A minibinder for a Bacillota minor capsid protein

The binder covered a stretch of strands on a minor capsid protein from Bacillota, together with an acidic loop, the N-terminal segment and a short helix. This surface mixed exposed hydrophobic side chains with charged groups and accessible backbone.

Target sequence: MIKPIPKRLLPHNCTYKEYLGNTGEGDEWGADTPLKFVKVEEKTQLKVTSNGREIVGNARLFYDLTNSSGLSDKPVQNSKIIFKDREYRVVDTDVLCGEEDNPHHYEVMLK

Starting binder, 68 residues: GKPETYTFVQVKRNGKNYLYLVDKEPKKGDIVTLTVKGKERKFVVDKVSKYDENSPTYEMYVRLSLKQ

In silico complex, binder last:
């Protein structure tokens, strides 16, 4: 049996803005939604581009269905996550179960 | 240096996603043998995920589950 992720492993807060689609005036995002008790793992990568070397980053957000708060459903693709004044886009979300059939946590892939 | 990293496979079981620690890194689409509730079963690898020793997933699926 896998227990909920304890809050001591979820030290971060961030802002979620749900992608609402394109309405002809460009893409729209919803209101600022605070997410609390999450873990954001930021990964820095070095890429070579036409402008030379750049530091780029992805992130992975852990949201525990018991101990985190702010989401009513899994994040929608292209939604925004604002963390430490950096803005990420949601690429995908894995809904993961423990040893039981019930969902345990989300792992949200960010770019 | 950097923290030790661990490889997990994500497999589907009864239409739901589960993570299992593996010793050798497979590729998506490979067939792996995993122990589920004391029985060895074969699964198709849906995704390969890596976590370091400080990750909540490693902590919950390996360290804390062993202390139950």
């Amino acid at each position: 049996m896998i227990k909920p992720i304890p809050k001591r492993l979820l030290p971060h807060n961030c802002t979620y803005k749900e992608y609402l689609g394109n309405t002809g005036e460009g893409d729209e995002w919803g209101a600022d939604t605070p997410l609390k008790f999450v873990k954001v793992e930021e990964k820095t990568q070095l890429k070579v581009t036409s402008n030379g070397r750049e530091i780029v980053g992805n992130a992975r957000l852990f949201y525990d269905l018991t101990n985190s708060s702010g989401l009513s459903d899994k994040p929608v693709q292209n939604s925004k996550i604002i963390f430490k004044d950096r803005e990420y886009r949601v690429v995908d979300t894995d809904v993961l179960c423990g040893e039981e059939d019930n969902p345990h946590h989300y792992e949200v892939m960010l770019k | 240096g950097k923290p030790e990293t661990y490889t997990f496979v994500q497999v589907k079981r009864n239409g739901k996603n589960y993570l299992y620690l593996v010793d050798k890194e497979p590729k998506k689409g490979d067939i792996v043998t995993l122990t589920v509730k004391g029985k060895e079963r074969k699964f198709v690898v849906d995704k390969v995920s890596k976590y370091d020793e400080n990750s909540p997933t490693y902590e919950m699926y390996v360290r804390l589950s062993l202390k139950q």

All structures and outcomes described here were computed, and none was tested in the laboratory.

In the starting model, the binder's first two strands lay against target residues Val95 to Asp101. Its fourth strand crossed the target's Arg60, Phe62, Asp94 and Glu107, and its helix met the N-terminal region from Ile2 to Leu9. Each variant was made from, and compared with, the parent sequence, meaning the best design up to that point. Replacements, all in the binder, were carried forward only where stated.

K16F/Y18F/Y20F/M60F greatly reduced predicted binding. No reliable bound arrangement emerged. In the parent, binder Lys16 and Tyr18 had hydrogen-bonded to the target's acidic loop at Glu100 and Asp101, while Met60 rested on target Lys3, Ile5 and Pro6. Tyr20 had no consistent contact. A phenylalanine side chain cannot donate such hydrogen bonds and is stiffer than methionine, so either polar pairing or fit may have suffered.

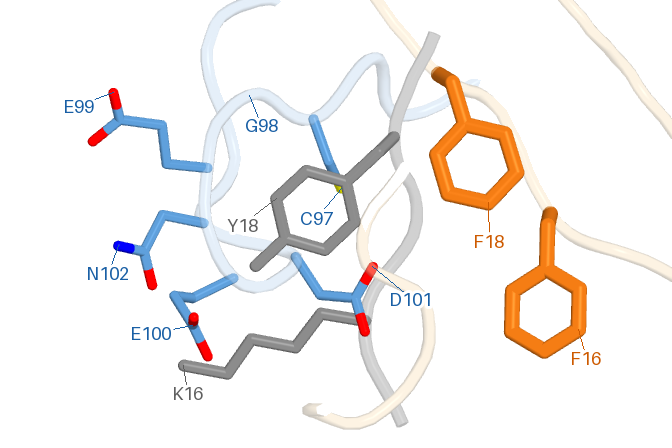
Y18F and K16F near target Cys97 to Asn102, with old side chains in gray, new ones in orange and target residues in blue. Only one of the repeated predictions is pictured each time, with dashes for its possible hydrogen bonds; some don't hold up in repeat predictions, and the text doesn't count them.

S49K/S65A produced a large predicted gain and became the parent sequence. Binder Ser49 had made no lasting contact, but lysine reached far enough to form salt bridges with target Asp94 and Glu107. Binder Lys47 also gained a salt bridge to target Asp92, while Ala65 gave up the serine's marginal contact with target Ile2. The gain came despite lost hydrogen bonds from binder Thr57 and Tyr61. Added positive charge over an acidic patch was the likeliest explanation, although Lys49 was not tried alone.

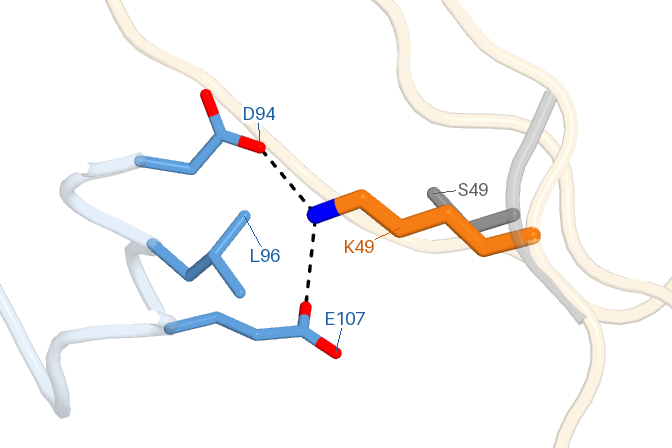
S49K beside target Asp94, Leu96 and Glu107.

With T57I/L64R, predicted binding was essentially unchanged, and the parent was kept. Binder Thr57 had only grazed target Phe62, whereas isoleucine settled against both Phe62 and His105. Arg64 brushed target Met1, where leucine had made no regular contact. The extra nonpolar contact brought no net benefit in this pairing.

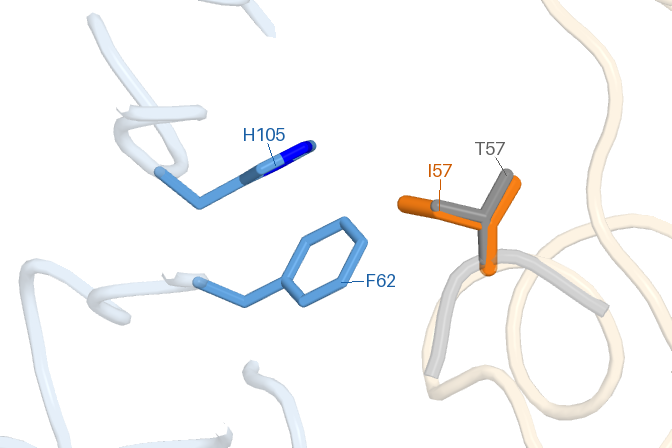
T57I beside target Phe62 and His105.

N17S/E59M was expected to be a weaker binder. Binder Ser17 kept the backbone-to-backbone hydrogen bond with target Cys97 but lacked the asparagine's bond to the Val95 backbone. Met59 still lay against target Leu9, without the glutamate's salt bridge to Arg8. Each replacement removed a polar interaction, and either could have accounted for the loss.

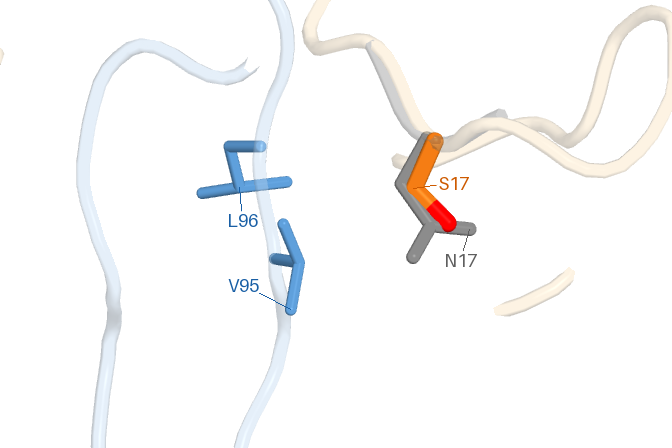
N17S next to target Val95 and Leu96.

K16R/T57Y led to a predicted loss. Binder Arg16 reproduced the lysine's contacts with target Cys97 and Asp101. Tyr57 went well beyond the threonine's light touch, lying against target Phe62 and His105 and hydrogen-bonding to His105 and Glu107. Binder Met60, however, lost contact with target Lys3. The bulky ring may have disturbed the helix, but the contacts did not clearly explain the outcome.

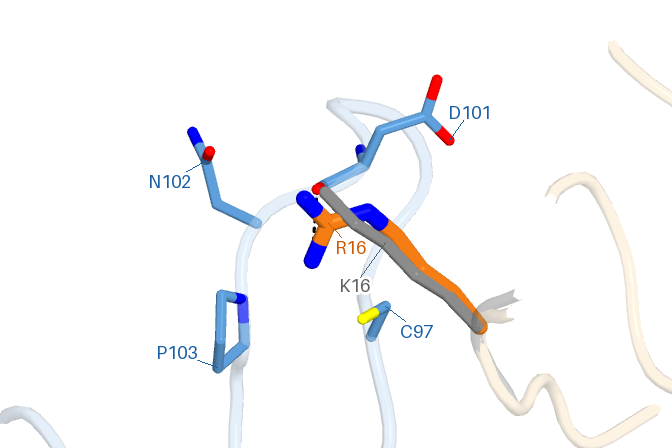
K16R near target Cys97, Asp101, Asn102 and Pro103.

K16L/K47Y/E59V/Y61L was predicted to bind more weakly. Binder Leu16 stayed against the acidic loop without the lysine's hydrogen bond to the target Asp101 backbone. Binder Tyr47 exchanged salt bridges with target Asp92 and Asp94 for contact with the target's own Lys47 and Thr49. Val59 lost the glutamate's hold on target Arg8 and Leu9, while Leu61 still met target Ile2. New contacts elsewhere, including a salt bridge from binder Asp52 to target Lys43, apparently did not make up for the lost charge pairing.

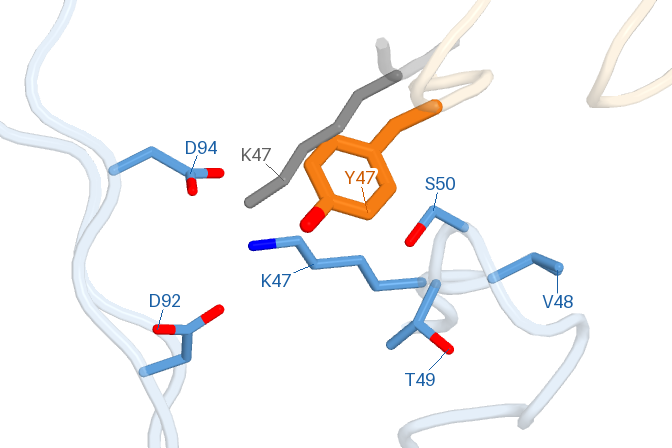
K47Y among target Lys47, Thr49, Asp92 and Asp94.

For K50Y/M60L, the predicted loss was large. The model could not place the binder with confidence. In the parent, binder Lys50 had hydrogen-bonded to target Arg60 through its backbone, which tyrosine could in principle also do. Met60 had fitted among target Ile2, Lys3, Ile5 and Pro6. Branched leucine may have suited that space less well, though an effect of Tyr50 could not be excluded.

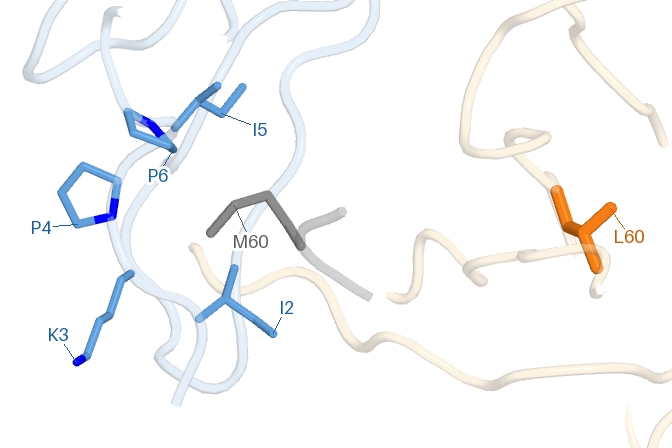
M60L near target Ile2 to Pro6, with the variant superimposed on the parent's pose.

Q10S/K16R/Y18V/L19Y was expected to be a far weaker binder. Its position on the target was uncertain. Binder Gln10 and Leu19 had both covered target Leu96, and Tyr18 had lain along Cys97 and Gly98 while bonding to the acidic loop, beside Lys16. Shortening residues 10 and 18 while enlarging 19 plausibly spoiled the fit of the two strands.

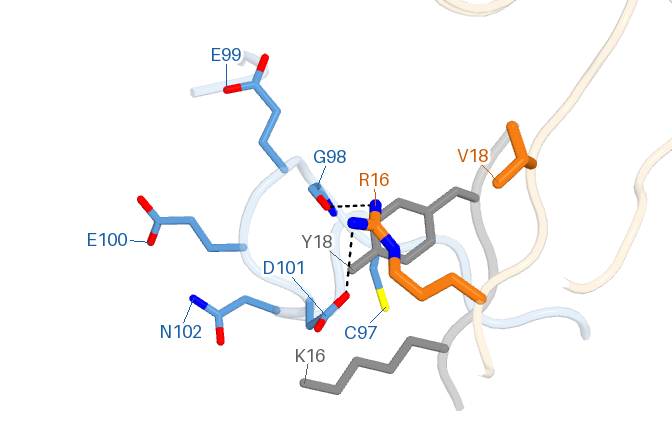
K16R and Y18V along target Cys97 to Asn102.

R13K/K16N/Y51D/T57L sharply reduced predicted binding. Binder Lys13 lost the arginine's hydrogen bond to the target Glu99 backbone, and Asn16 retained Cys97 but not Asp101. Tyr51 had lain across target Arg60, Phe62 and Glu107 and hydrogen-bonded to the last. Aspartate offered a salt bridge to Arg60 instead, but gave up the ring and put negative charge near target Glu41. Leu57 made contact with target Phe62, evidently too little to offset the losses in both regions.

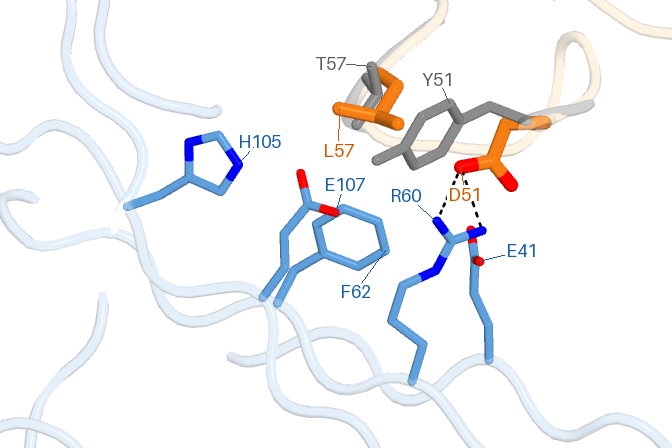
Y51D and T57L near target Glu41, Arg60, Phe62, His105 and Glu107.

A large predicted loss followed N17S/K47S/S55E/M60A. No dependable model of the complex resulted. The shorter side chains removed groups with which the parent had reached the target's Val95 backbone, its Asp92 and Asp94, and its N-terminal segment. Binder Ser55 had also hydrogen-bonded to target Glu41, which a glutamate would tend to repel. Any of these could have contributed.

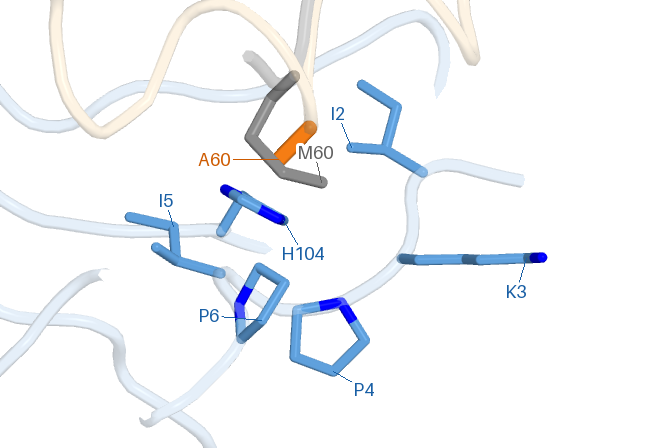
M60A near target Ile2 to Pro6 and His104.

E4K/Q10M/T57I/K67L improved predicted binding and became the new parent sequence. Binder Met10 covered target Asp94 and Leu96 as glutamine had, but with a less polar side chain that should suit leucine better. Ile57 again met target Phe62 and His105, and binder Tyr61 regained contact with His105, while Ser55 lost its hydrogen bond to target Glu41. Residues 4 and 67 stayed clear of the target, although both replacements altered the binder's charge. Since T57I had brought no gain alongside L64R, Met10 was a reasonable candidate, but the credit belonged to the set.

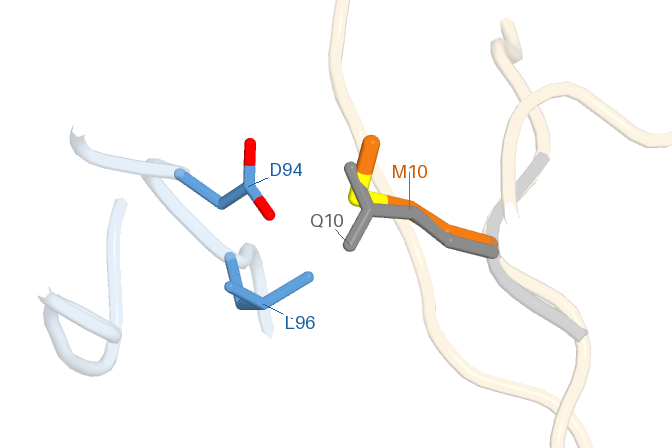
Q10M against target Asp94 and Leu96.

Y18S/I57V was predicted to bind much more weakly. Binder Ser18 lost the tyrosine's contacts with target Cys97, Gly98 and Asp101, and Val57 kept Phe62 but fell short of His105. The binder shifted, and its Lys16 lost contact with target Cys97 and its bond to the Asp101 backbone. This suggested that one or both of the larger side chains had helped hold it in position.

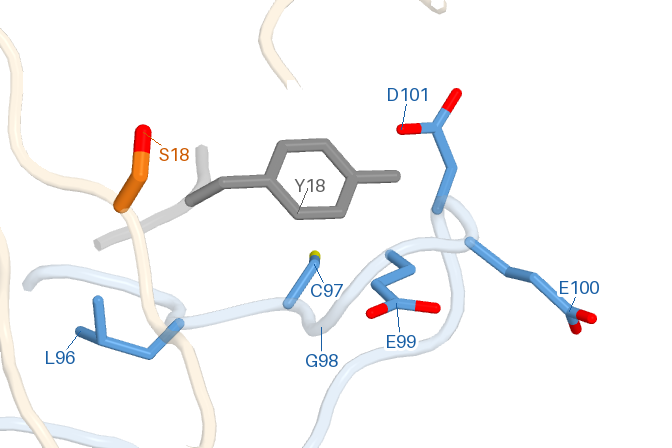
Y18S alongside target Leu96 to Asp101.

Predicted binding was greatly reduced by L19V/K47R. Binder Val19 hardly reached target Leu96, which leucine had covered. Arg47 kept the salt bridge to target Asp94 but not the one to Asp92. The binder moved, and its Pro56 and Ile57 lost contact with target Ile5 and His105, respectively. Both replacements preserved chemical class, so length and shape probably mattered at one or both sites.

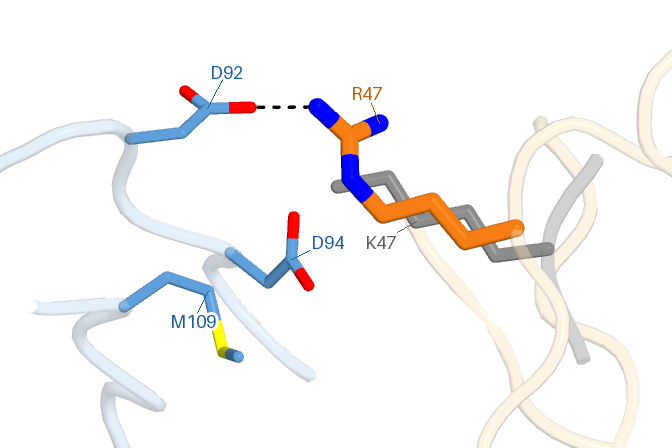
K47R near target Asp92, Asp94 and Met109.

L19F/Y51F/I57L/M60I gave a large predicted loss. The binder had no well-defined placement. Phe51 lacked the hydroxyl that had bonded to target Glu107, and the other replacements reshaped side chains that had fitted against target Leu96, Phe62, His105 and the N-terminal segment. Keeping these positions hydrophobic was apparently not sufficient.

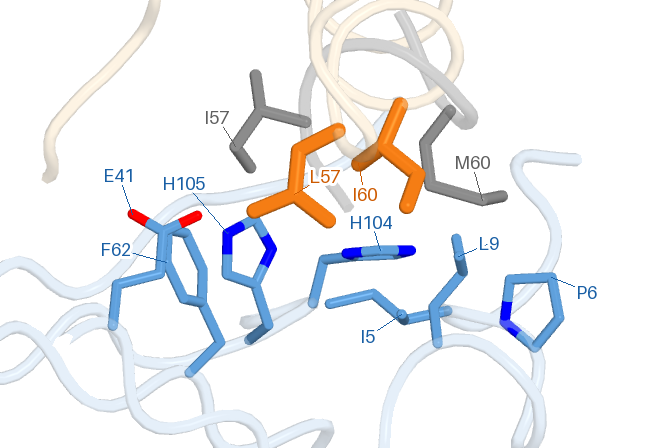
M60I and I57L near target Ile5, Pro6, Leu9, Phe62 and His105.

R13N/Y18N/Y51L/R63H was expected to bind far more weakly. The model settled on no trustworthy arrangement. In the parent, binder Arg13 had bonded to the target Glu99 backbone and formed a salt bridge with Asp101, and both tyrosines had combined ring contact with hydrogen bonding. His63 might have eased repulsion between binder Arg63 and target Arg8, but any such benefit was presumably outweighed.

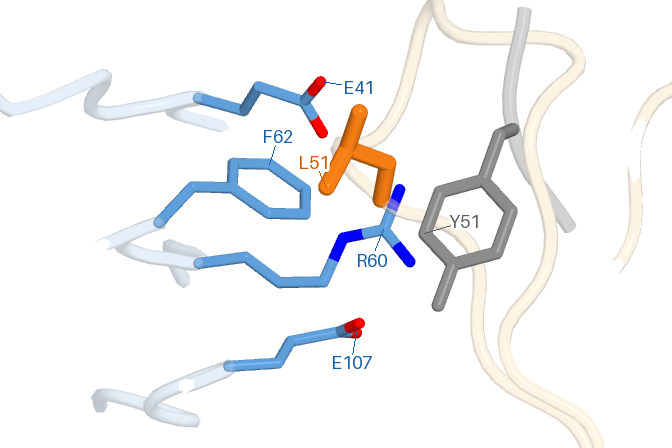
Y51L near target Glu41, Arg60, Phe62 and Glu107, with the variant overlaid on the parent's pose.

With M10E/Y18H/N54Y/S55Y, predicted binding fell steeply. The bound geometry could not be established. Binder Glu10 put a negative charge where methionine had touched target Asp94 and Leu96, and His18 had less reach than the tyrosine that bonded to target Asp101. Residues 54 and 55 had only skimmed target Lys39, Glu41 and Phe62, so tyrosines there may also have crowded the interface.

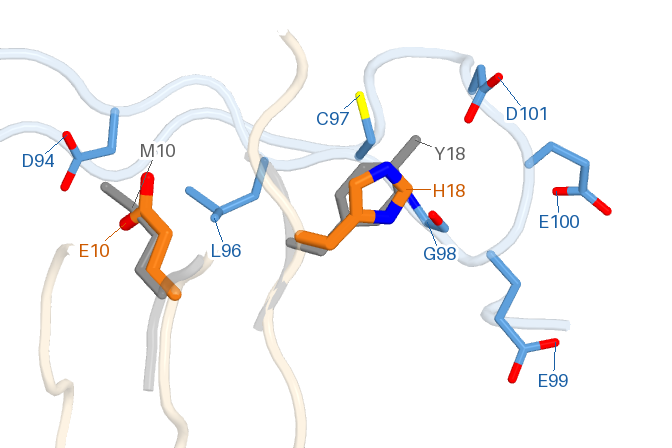
Y18H and M10E near target Asp94 and Leu96 to Asp101, with the variant placed in the parent's pose.

M60A/Y61F resulted in a much weaker predicted binder. Binder Ala60 made only glancing contacts where methionine had nestled against target Lys3, Ile5 and Pro6. Phe61 kept the tyrosine's contacts with target Ile2 and His105 and added His104. The unfilled space at position 60 was the more visible defect, though the missing hydroxyl at 61 may also have counted.

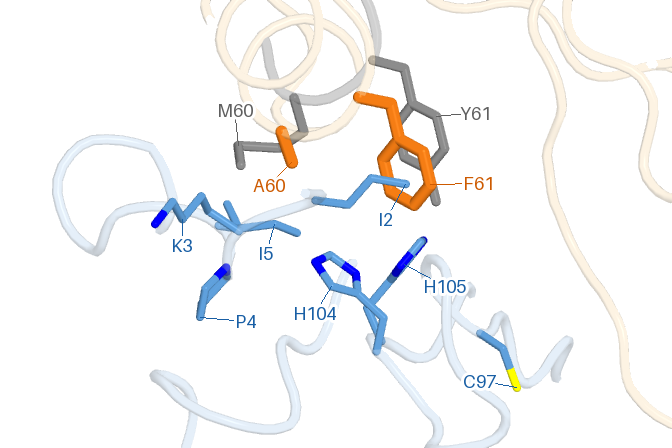
M60A and Y61F near target Ile2, Lys3, Ile5, His104 and His105.

R13K/K49S/Y51F/M60A reduced predicted binding. Binder Lys13 lost the arginine's bonds to the acidic loop, Ser49 lost the salt bridges to target Asp94 and Glu107, and Phe51 kept Arg60 and Phe62 but lost Glu107. There was some apparent compensation, as Ala60 touched target Ile5 and formed a backbone hydrogen bond with Lys3, and binder Lys47 paired with target Glu107 in place of Asp92. That may explain why the loss was milder than for M60A/Y61F, and it showed that the cost of a set including Ala60 depended on context.

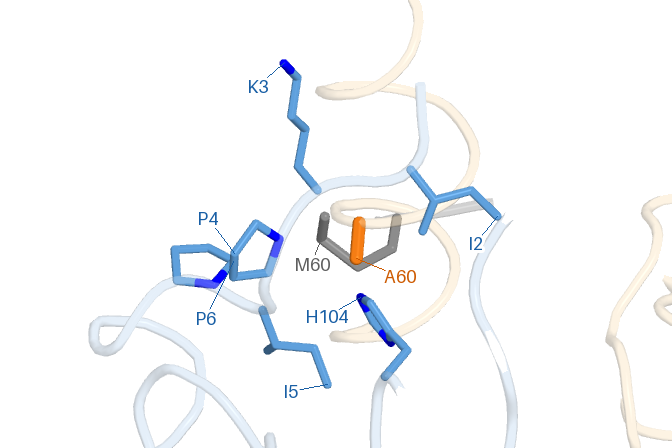
M60A beside target Ile2 to Pro6 and His104.

N17F/K50E/S55F/P56V caused a large predicted loss. Binder Phe17 kept the backbone pairing with target Cys97 but lost the bond to Val95, and Glu50 lacked the backbone hydrogen bond to target Arg60. Phe55 pressed against target Glu41 and Phe62, which serine had only brushed, and Val56 traded the proline's contact with Lys39 for Leu9. Further along the helix, binder Met60 and Tyr61 lost target Pro6 and His105, respectively, suggesting that the helix was less well seated.

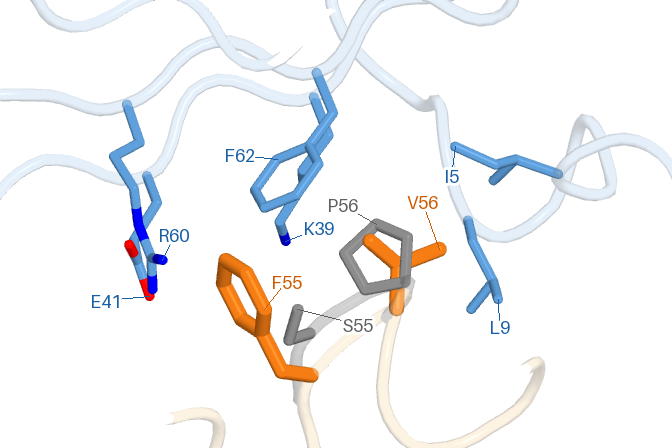
P56V and S55F near target Ile5, Leu9, Lys39, Glu41 and Phe62.

The best design overall carried E4K/Q10M/S49K/T57I/S65A/K67L. It was predicted to bind much more tightly than the starting design, with a confidently modelled interface.

Final binder: GKPKTYTFVMVKRNGKNYLYLVDKEPKKGDIVTLTVKGKERKFVVDKVKKYDENSPIYEMYVRLALLQ

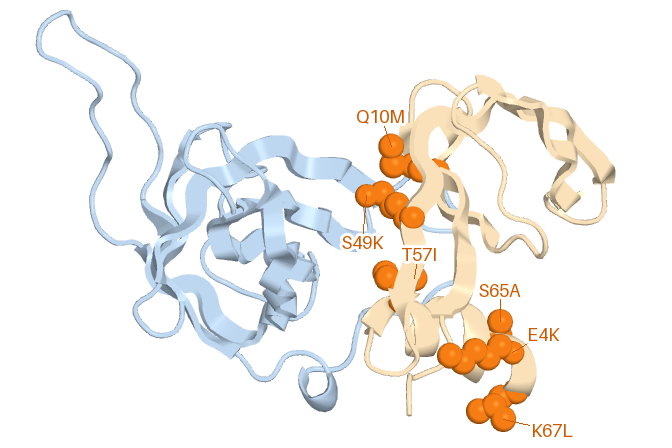
The final complex, with the target in pale blue, the binder in pale orange and side chains that differ from the start as orange spheres.

Because replacements always came in groups, preferences at single positions remained inferences. The predictions favored positive charge over the target's Asp92, Asp94 and Glu107, supplied by binder Lys47 and Lys49. At target Leu96 they favored nonpolar cover from Met10 and Leu19. Along target Val95 to Asp101 they favored side chains that could hydrogen-bond to backbone or carboxylate: Arg13, Lys16, Asn17 and Tyr18, with residue 17 also pairing through its backbone.

Around target Phe62, the preferred arrangement had binder Tyr51, whose hydroxyl reached Glu107, together with Pro56, the moderately sized Ile57 and a backbone bond from Lys50 to target Arg60. The target's N-terminal region was best served by flexible Met60 against Lys3, Ile5 and Pro6, Tyr61 against Ile2, and acidic Glu59 opposite Arg8. Like charges remained between binder Asp52 and target Glu41, and between binder Arg63 and target Arg8, and relieving them was never tried in isolation.

The predictions argued against trading polar partners for hydrophobic bulk, placing acids near target Glu41 or Asp94, and shortening the side chains at binder positions 18, 19, 51 and 60. Even conservative replacements often accompanied large predicted losses, so the favored binder matched this surface in reach and shape as well as in charge.